# Designing a minibinder for a GIY-YIG domain protein

The target is a GIY-YIG domain-containing protein from Candidatus Marinimicrobia.

Target sequence: MKQGVVYILECSNGSFYTGVTNNLEERLNLHQRGLASKFTAGHRPVKLVWNSDEMNIDDTILLEKQIKGWRGEKKLALINEEYEKLPELARRYSFKNLNLSS

Starting binder: EVNSLLNDEDLEEIQDVFTARFLFAMRQARRNGIKTRKQKNELFKNFRRILYQAAKKYNVDSKTFEKLESRYIKMFKRFLEQ

Here is the predicted structure of the unmutated complex.
Amino acid sequence: MKQGVVYILECSNGSFYTGVTNNLEERLNLHQRGLASKFTAGHRPVKLVWNSDEMNIDDTILLEKQIKGWRGEKKLALINEEYEKLPELARRYSFKNLNLSS
Amino acid sequence: EVNSLLNDEDLEEIQDVFTARFLFAMRQARRNGIKTRKQKNELFKNFRRILYQAAKKYNVDSKTFEKLESRYIKMFKRFLEQ
């Protein structure tokens, strides 16, 4: 297995599901049939709202773990391809944690 | 020993920033139709510059930057070579 994508589905309850696959068409079909994930099976229909470009599958696994943990507003910025907003959103939360002392 | 490890909160935030820049760099490369070695080298240099600028903006120490840069540079290289 050499290549895959990270993808985001919007579920019927408005939540987002993040996943990795080497065949997006087949994987989406499984999600729609309730055969891919317990989470998406319970919140069908699902809609593909974003996917990455193809990259090394191991790299997609790393990125999926990060993106899965993103807050909804960061996921929405990604979905809308507003990449310039993502660093700003991350920095906003960082100010609470960094405690700059100068 | 603790001082030699990355701060977990700083690492997560910086990783999110680097991931955003990586995703953007992939889109730009796809949009431009990169085919030649010269084009790939130019994108690679530009990506490193973008990561460095992000690291400087957040006052990331050089040890943390080198570790994160190495990871994302390898991912970008693998992407360009496919």

All structures and binding effects here are computed estimates, untested by experiment.

## The binder's loop and first helix

We began with alanine in place of the binder's Phe44 and Asn59, and phenylalanine in place of Tyr58. These edits rendered the binder more potent in the prediction. Loop position 58 traded a hydrogen bond to the backbone of target Pro87 for packing against target Tyr93, a reasonable job for a nonpolar ring. The other positions made no lasting contact, and all three edits were carried forward.

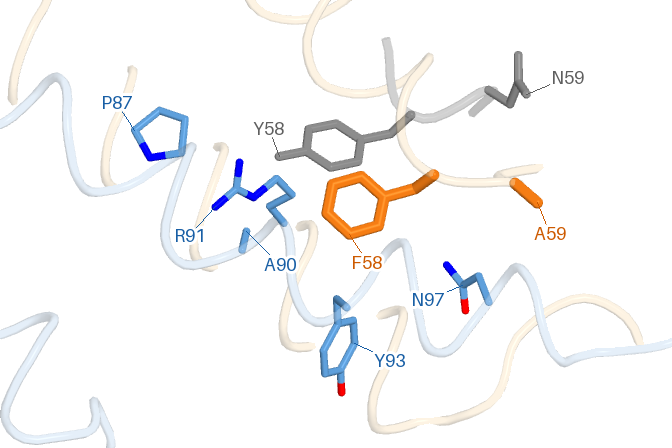
Phenylalanine in place of Tyr58 and alanine in place of Asn59, with old side chains gray, new ones orange, and target residues including Pro87 and Tyr93 blue. Throughout, dashed lines are the polar contacts of just the one model drawn; the text follows the consensus of the predictions, so the two can differ.

Next came asparagine in place of Asp16, glutamate in place of Arg78, and leucine in place of Arg21 and Phe79. What we got was essentially no shift in predicted binding. Salt bridges to target Lys74 and Asp59 disappeared, but the binder moved and its Arg71 paired with that aspartate, perhaps compensating. We kept the best design so far.

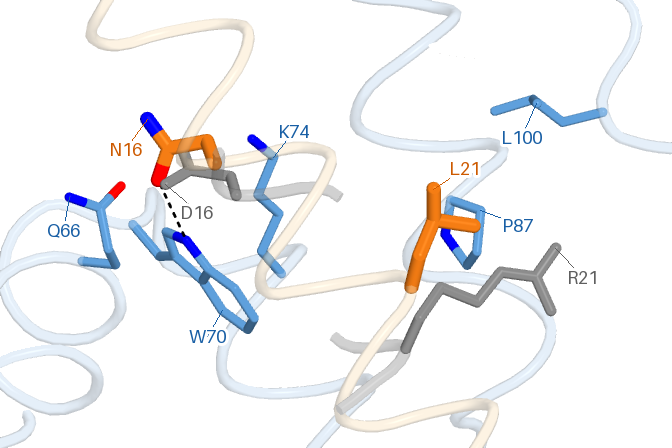
Asparagine in place of Asp16 and leucine in place of Arg21, with target Trp70, Lys74 and Pro87.

Once we had leucine in place of Glu13, Phe58 and Phe79, and tyrosine in place of Arg21, the modeled binder held on far more loosely. In the first helix, position 13 lost its salt bridge to target Lys74, and position 21 left target Pro87 for Leu98. Those changes did not clearly explain so large a drop.

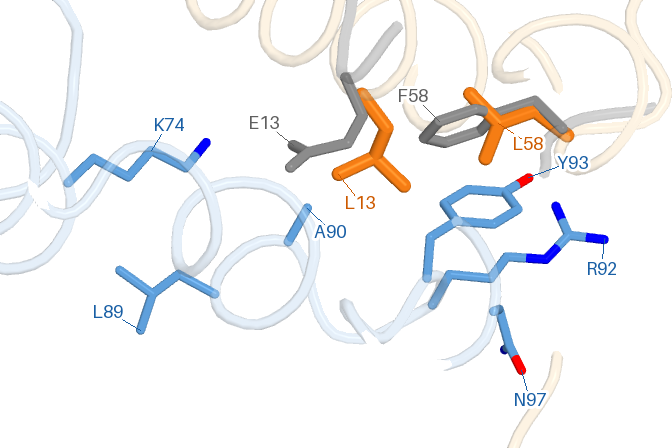
Leucine in place of Glu13 and Phe58, with target Lys74, Ala90 and Tyr93.

## The middle of the first helix

Then came lysine in place of Glu9, glycine in place of Ala20, and leucine in place of Arg27 and Phe58. In a word, the prediction was worse. Binder Arg27 had formed salt bridges with target Asp53 and Glu81, and hydrogen bonds with the target's Tyr83 and Asn51 backbone. Leucine, having no polar group, kept only the packing on Tyr83, a plausible part of the decline.

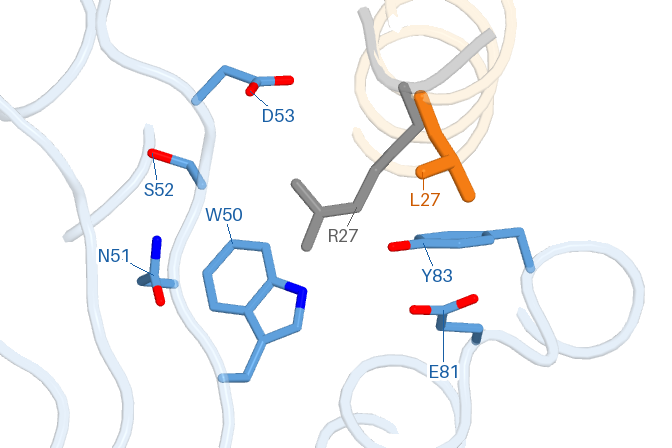
Leucine in place of Arg27, with target Asn51, Asp53, Glu81 and Tyr83.

With phenylalanine in place of Glu13, aspartate in place of Phe24 and tyrosine in place of Met75, computed affinity decreased sharply. The new ring at 13 reached target Tyr93 but could not pair with Lys74. Aspartate put a charge against target Tyr83 where an aromatic ring had been, probably a poor exchange, and binder Leu23 slipped off target Leu78.

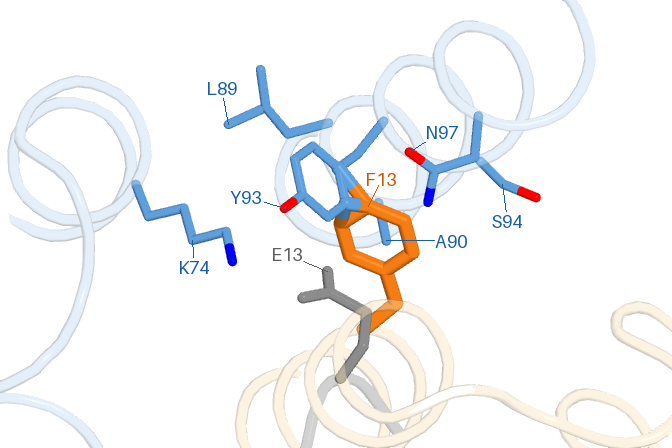
Phenylalanine in place of Glu13, with target Lys74, Ala90, Tyr93 and Ser94.

Another variant had tryptophan in place of Arg21, alanine in place of Leu23 and glutamate in place of Gln82. According to the prediction, it bound far worse than the best design so far. Leu23 had nestled against target Trp50, Leu78 and Tyr83, and alanine was probably too short to fill that hydrophobic patch. Position 21 also drew away from target Pro87, and the binder's last residue lost its hydrogen bonds.

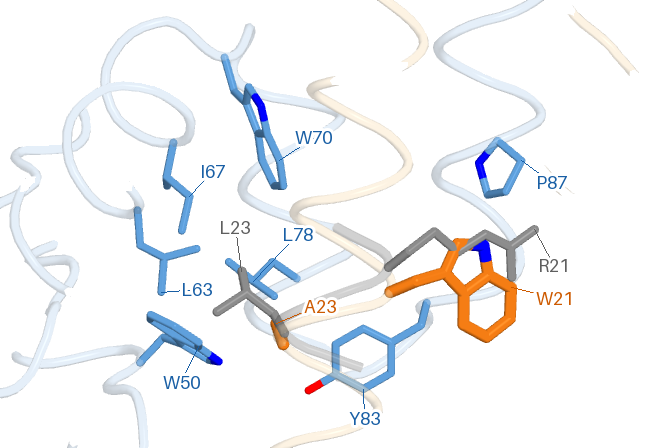
Alanine in place of Leu23 and tryptophan in place of Arg21, with target Trp50, Leu78, Tyr83 and Pro87.

Glutamate in place of Asp10, leucine in place of Glu13 and glycine in place of Ala20 rendered the binder more potent in the model. Leu13 stayed against target Ala90 without the old salt bridge, glycine only grazed target Leu86, and binder Asp16 gained a hydrogen bond to target Gln66. The contacts offered little explanation, and both Leu13 and Gly20 had appeared in weaker variants, so the accompanying edits evidently mattered. This became the best design so far.

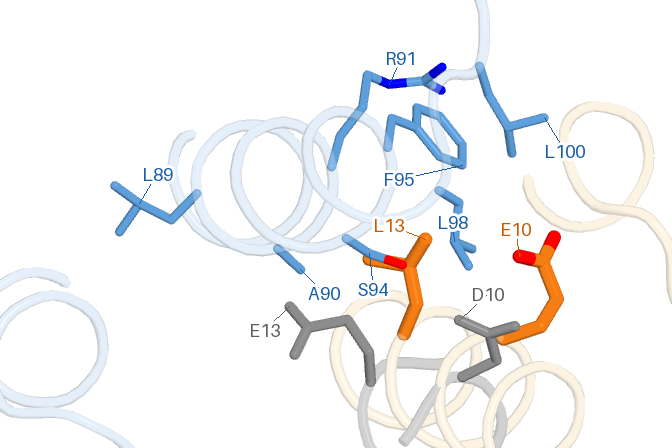
Leucine in place of Glu13 and glutamate in place of Asp10, with target Ala90, Arg91 and Ser94.

We then introduced tyrosine in place of Leu23, leucine in place of Met26, methionine in place of Arg27 and histidine in place of Arg31, and got a steep decline in predicted binding. Tyrosine reached further, to target Leu63 and Ile67, but the binder shifted, possibly to accommodate its bulk. Position 26 let go of target Asp53 and Met55, and position 27 lost its polar network.

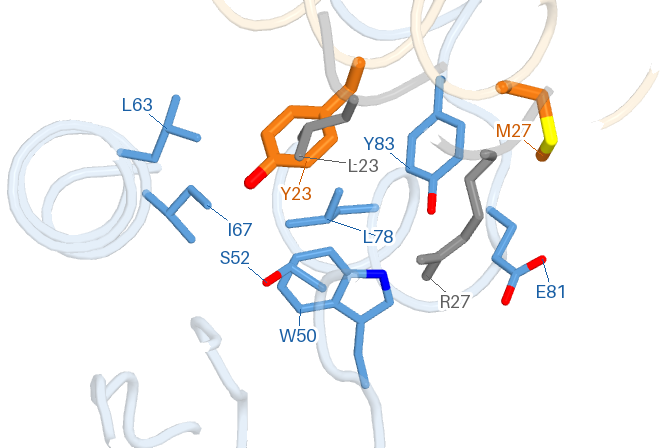
Tyrosine in place of Leu23 and methionine in place of Arg27, with target Trp50, Leu63, Ile67 and Tyr83.

## Around the target's Arg91 and Trp70

Once serine stood in place of Leu6, glutamine in place of Glu10 and arginine in place of Lys57, the binder was expected to bind much as before. Arg57, in the second helix, hydrogen-bonded to the backbone of target Pro87 but brought positive charge beside target Arg91, effects that may have canceled. The other positions stayed clear of the target, and the edits were not kept.

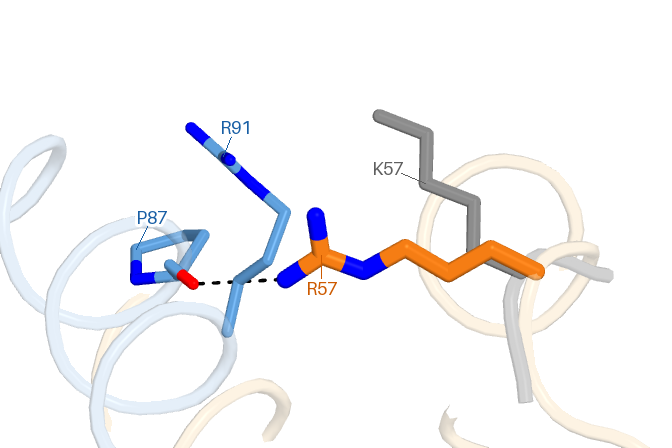
Arginine in place of Lys57, with target Pro87 and Arg91.

The next variant had tryptophan in place of Asp16, aspartate in place of Tyr72, and asparagine in place of Arg78 and Gln82. My one-word summary of the prediction would be worse. Tryptophan spread across target Trp70, Lys74, Leu86 and their neighbors, but gave up aspartate's hydrogen bonds and salt bridge. The third helix lost its links to target Gln66 and Asn56. Broader packing apparently did not cover the combined losses.

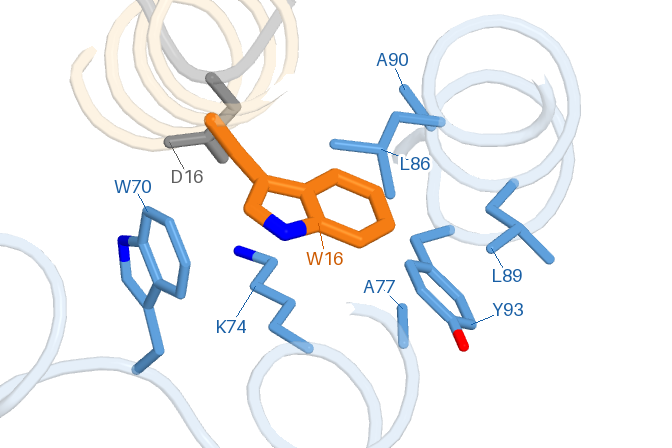
Tryptophan in place of Asp16, with target Trp70, Lys74, Leu86 and Tyr93.

With isoleucine in place of Thr19, methionine in place of Phe24 and aspartate in place of Lys57, predicted affinity held. Isoleucine exchanged a hydrogen bond to target Gln66 for packing on target Leu63, perhaps an even trade. Methionine kept a nonpolar contact with target Tyr83, and Asp57 found no steady partner. The best design so far stood.

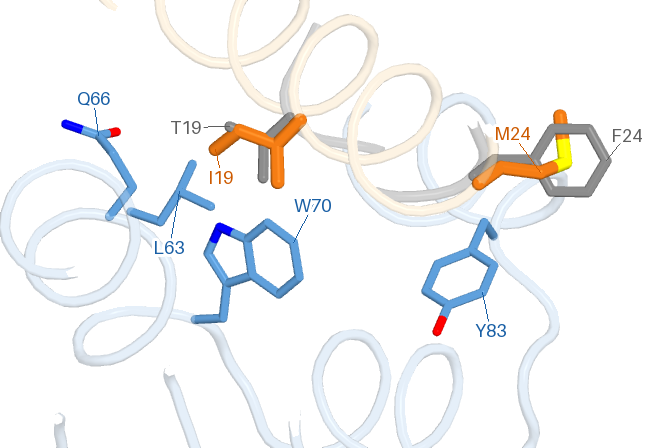
Isoleucine in place of Thr19 and methionine in place of Phe24, with target Leu63, Gln66 and Tyr83.

## The third helix and the target's acidic side

According to the prediction, glutamate in place of Arg31, valine in place of Arg78 and tryptophan in place of Phe79 left binding far worse. Valine could not keep the salt bridge to target Asp59. Tryptophan hydrogen-bonded to target Asp53, while binder Arg27 lost its hold on that residue, so the new ring may have disrupted an existing network.

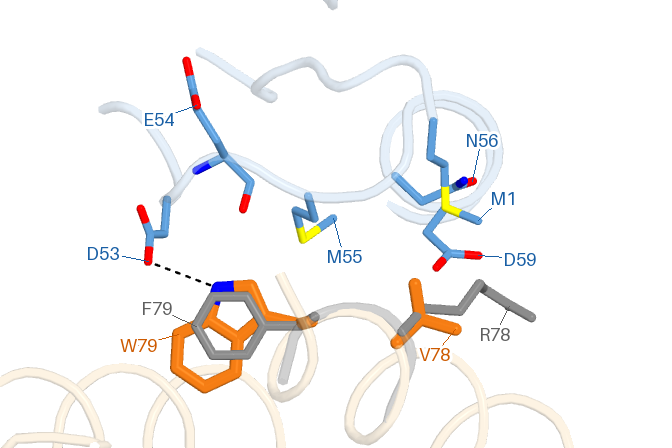
Tryptophan in place of Phe79 and valine in place of Arg78, with target Asp53, Glu54, Met55 and Asp59.

Glutamine in place of Glu9, aspartate in place of Tyr72 and isoleucine in place of Gln82 rendered the modeled binder neither more nor less potent. Position 82 lost its hydrogen bonds to target Gln3 and Glu54, and binder Arg71 took over from Tyr72 at target Gln66. These peripheral contacts seemed dispensable or replaceable, but we kept the earlier residues.

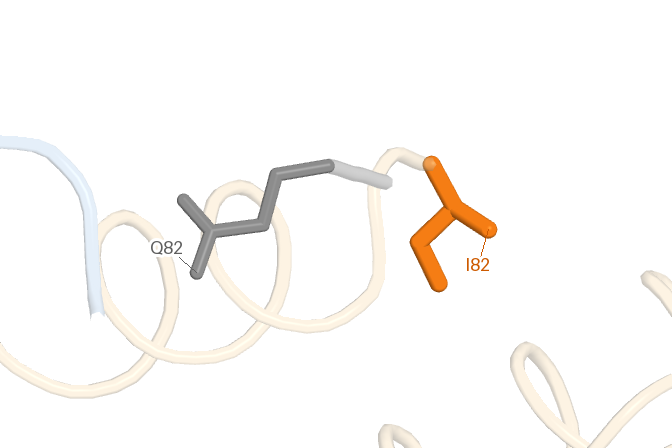
Isoleucine in place of Gln82, with the old binder laid onto the new pose and no target residue near enough to draw.

We introduced threonine in place of Leu6 and methionine in place of Arg27 and Phe58, and got a large decline in computed binding. Positions 6 and 58 had little contact to lose, which pointed toward position 27. Methionine there again kept only the packing on target Tyr83, although binder Arg30 picked up a salt bridge to target Asp53.

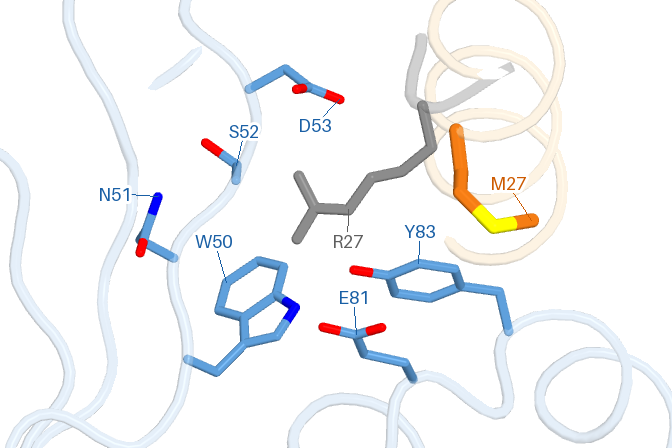
Methionine in place of Arg27, with target Asn51, Asp53, Glu81 and Tyr83.

## The first helix against the target's Lys74

Once glutamate stood in place of Asp16, tyrosine in place of Arg27 and methionine in place of Arg31, the binder was predicted to bind about as before. Glu16 kept the salt bridge to target Lys74 and reached target Ala90. Tyr27 also lost the polar network, with Arg30 again stepping in. Its ring may have suited target Tyr83 better than leucine or methionine had, or the other edits compensated. None was carried forward.

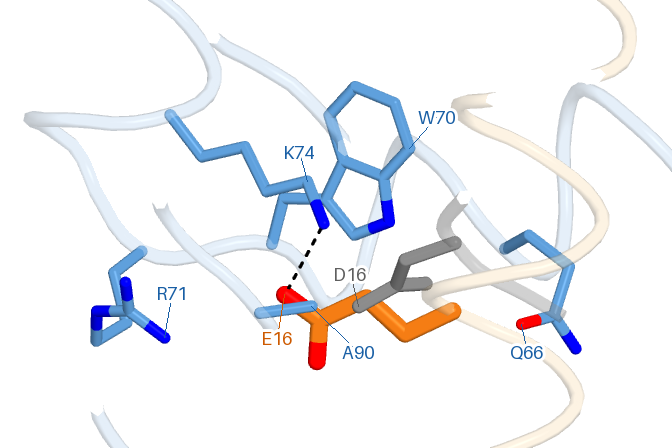
Glutamate in place of Asp16, with target Trp70, Lys74 and Ala90.

Then came valine in place of Asp16 and Ile73, alanine in place of Val17 and aspartate in place of Lys57. In a word, the prediction was better. Val16 traded polar bonds for compact packing against target Trp70, Lys74, Leu86 and Ala90. Ala17 still touched target Pro87, and position 73 stayed off the interface. This time Asp57 formed a salt bridge with target Arg91. Having appeared in a neutral variant too, it could not take sole credit. All four edits were kept.

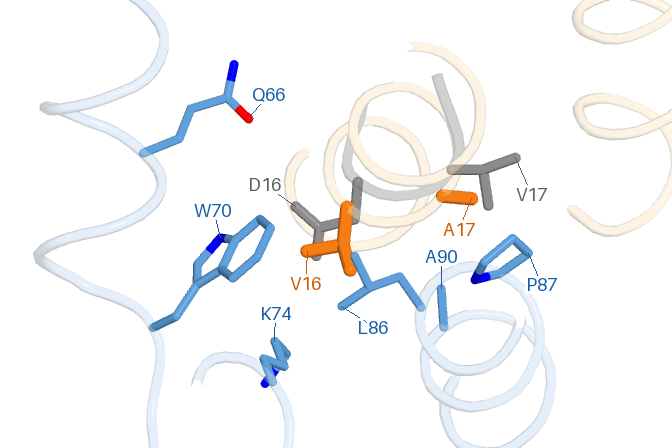
Valine in place of Asp16 and alanine in place of Val17, with target Trp70, Lys74, Leu86, Pro87 and Ala90.

## What this target wants

That variant was the best overall, with a confidently modeled interface and predicted binding far better than at the start.

Final binder: EVNSLLNDEELELIQVAFTGRFLFAMRQARRNGIKTRKQKNELAKNFRRILYQAAKDFAVDSKTFEKLESRYVKMFKRFLEQ

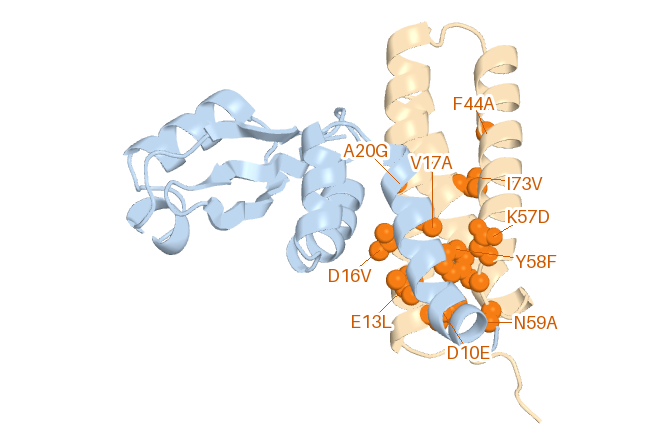
The final complex, with the target pale blue, the binder pale orange, and side chains that differ from the start as orange spheres.

Every variant combined edits, so single-position lessons remain inferences. The predictions favor a binder whose first helix carries the interface with well-fitted nonpolar side chains: Leu13 by target Ala90 and Tyr93, Val16 by target Trp70 and Leu86, Phe22 and Met26 on target Met55, and Leu23 and Phe24 around target Tyr83.

Around that core they favor complementary charges, with binder Arg27 and Arg30 facing target Asp53, Arg78 facing target Asp59, and Asp57 facing target Arg91. They also favor keeping binder Phe58 near target Ala90.

The predictions argue against alanine or tyrosine at binder position 23, aspartate at 24, leucine or methionine at 27, and tryptophan at 16 or 79. Several of those larger side chains touched more of the target, yet their variants were still predicted to bind worse.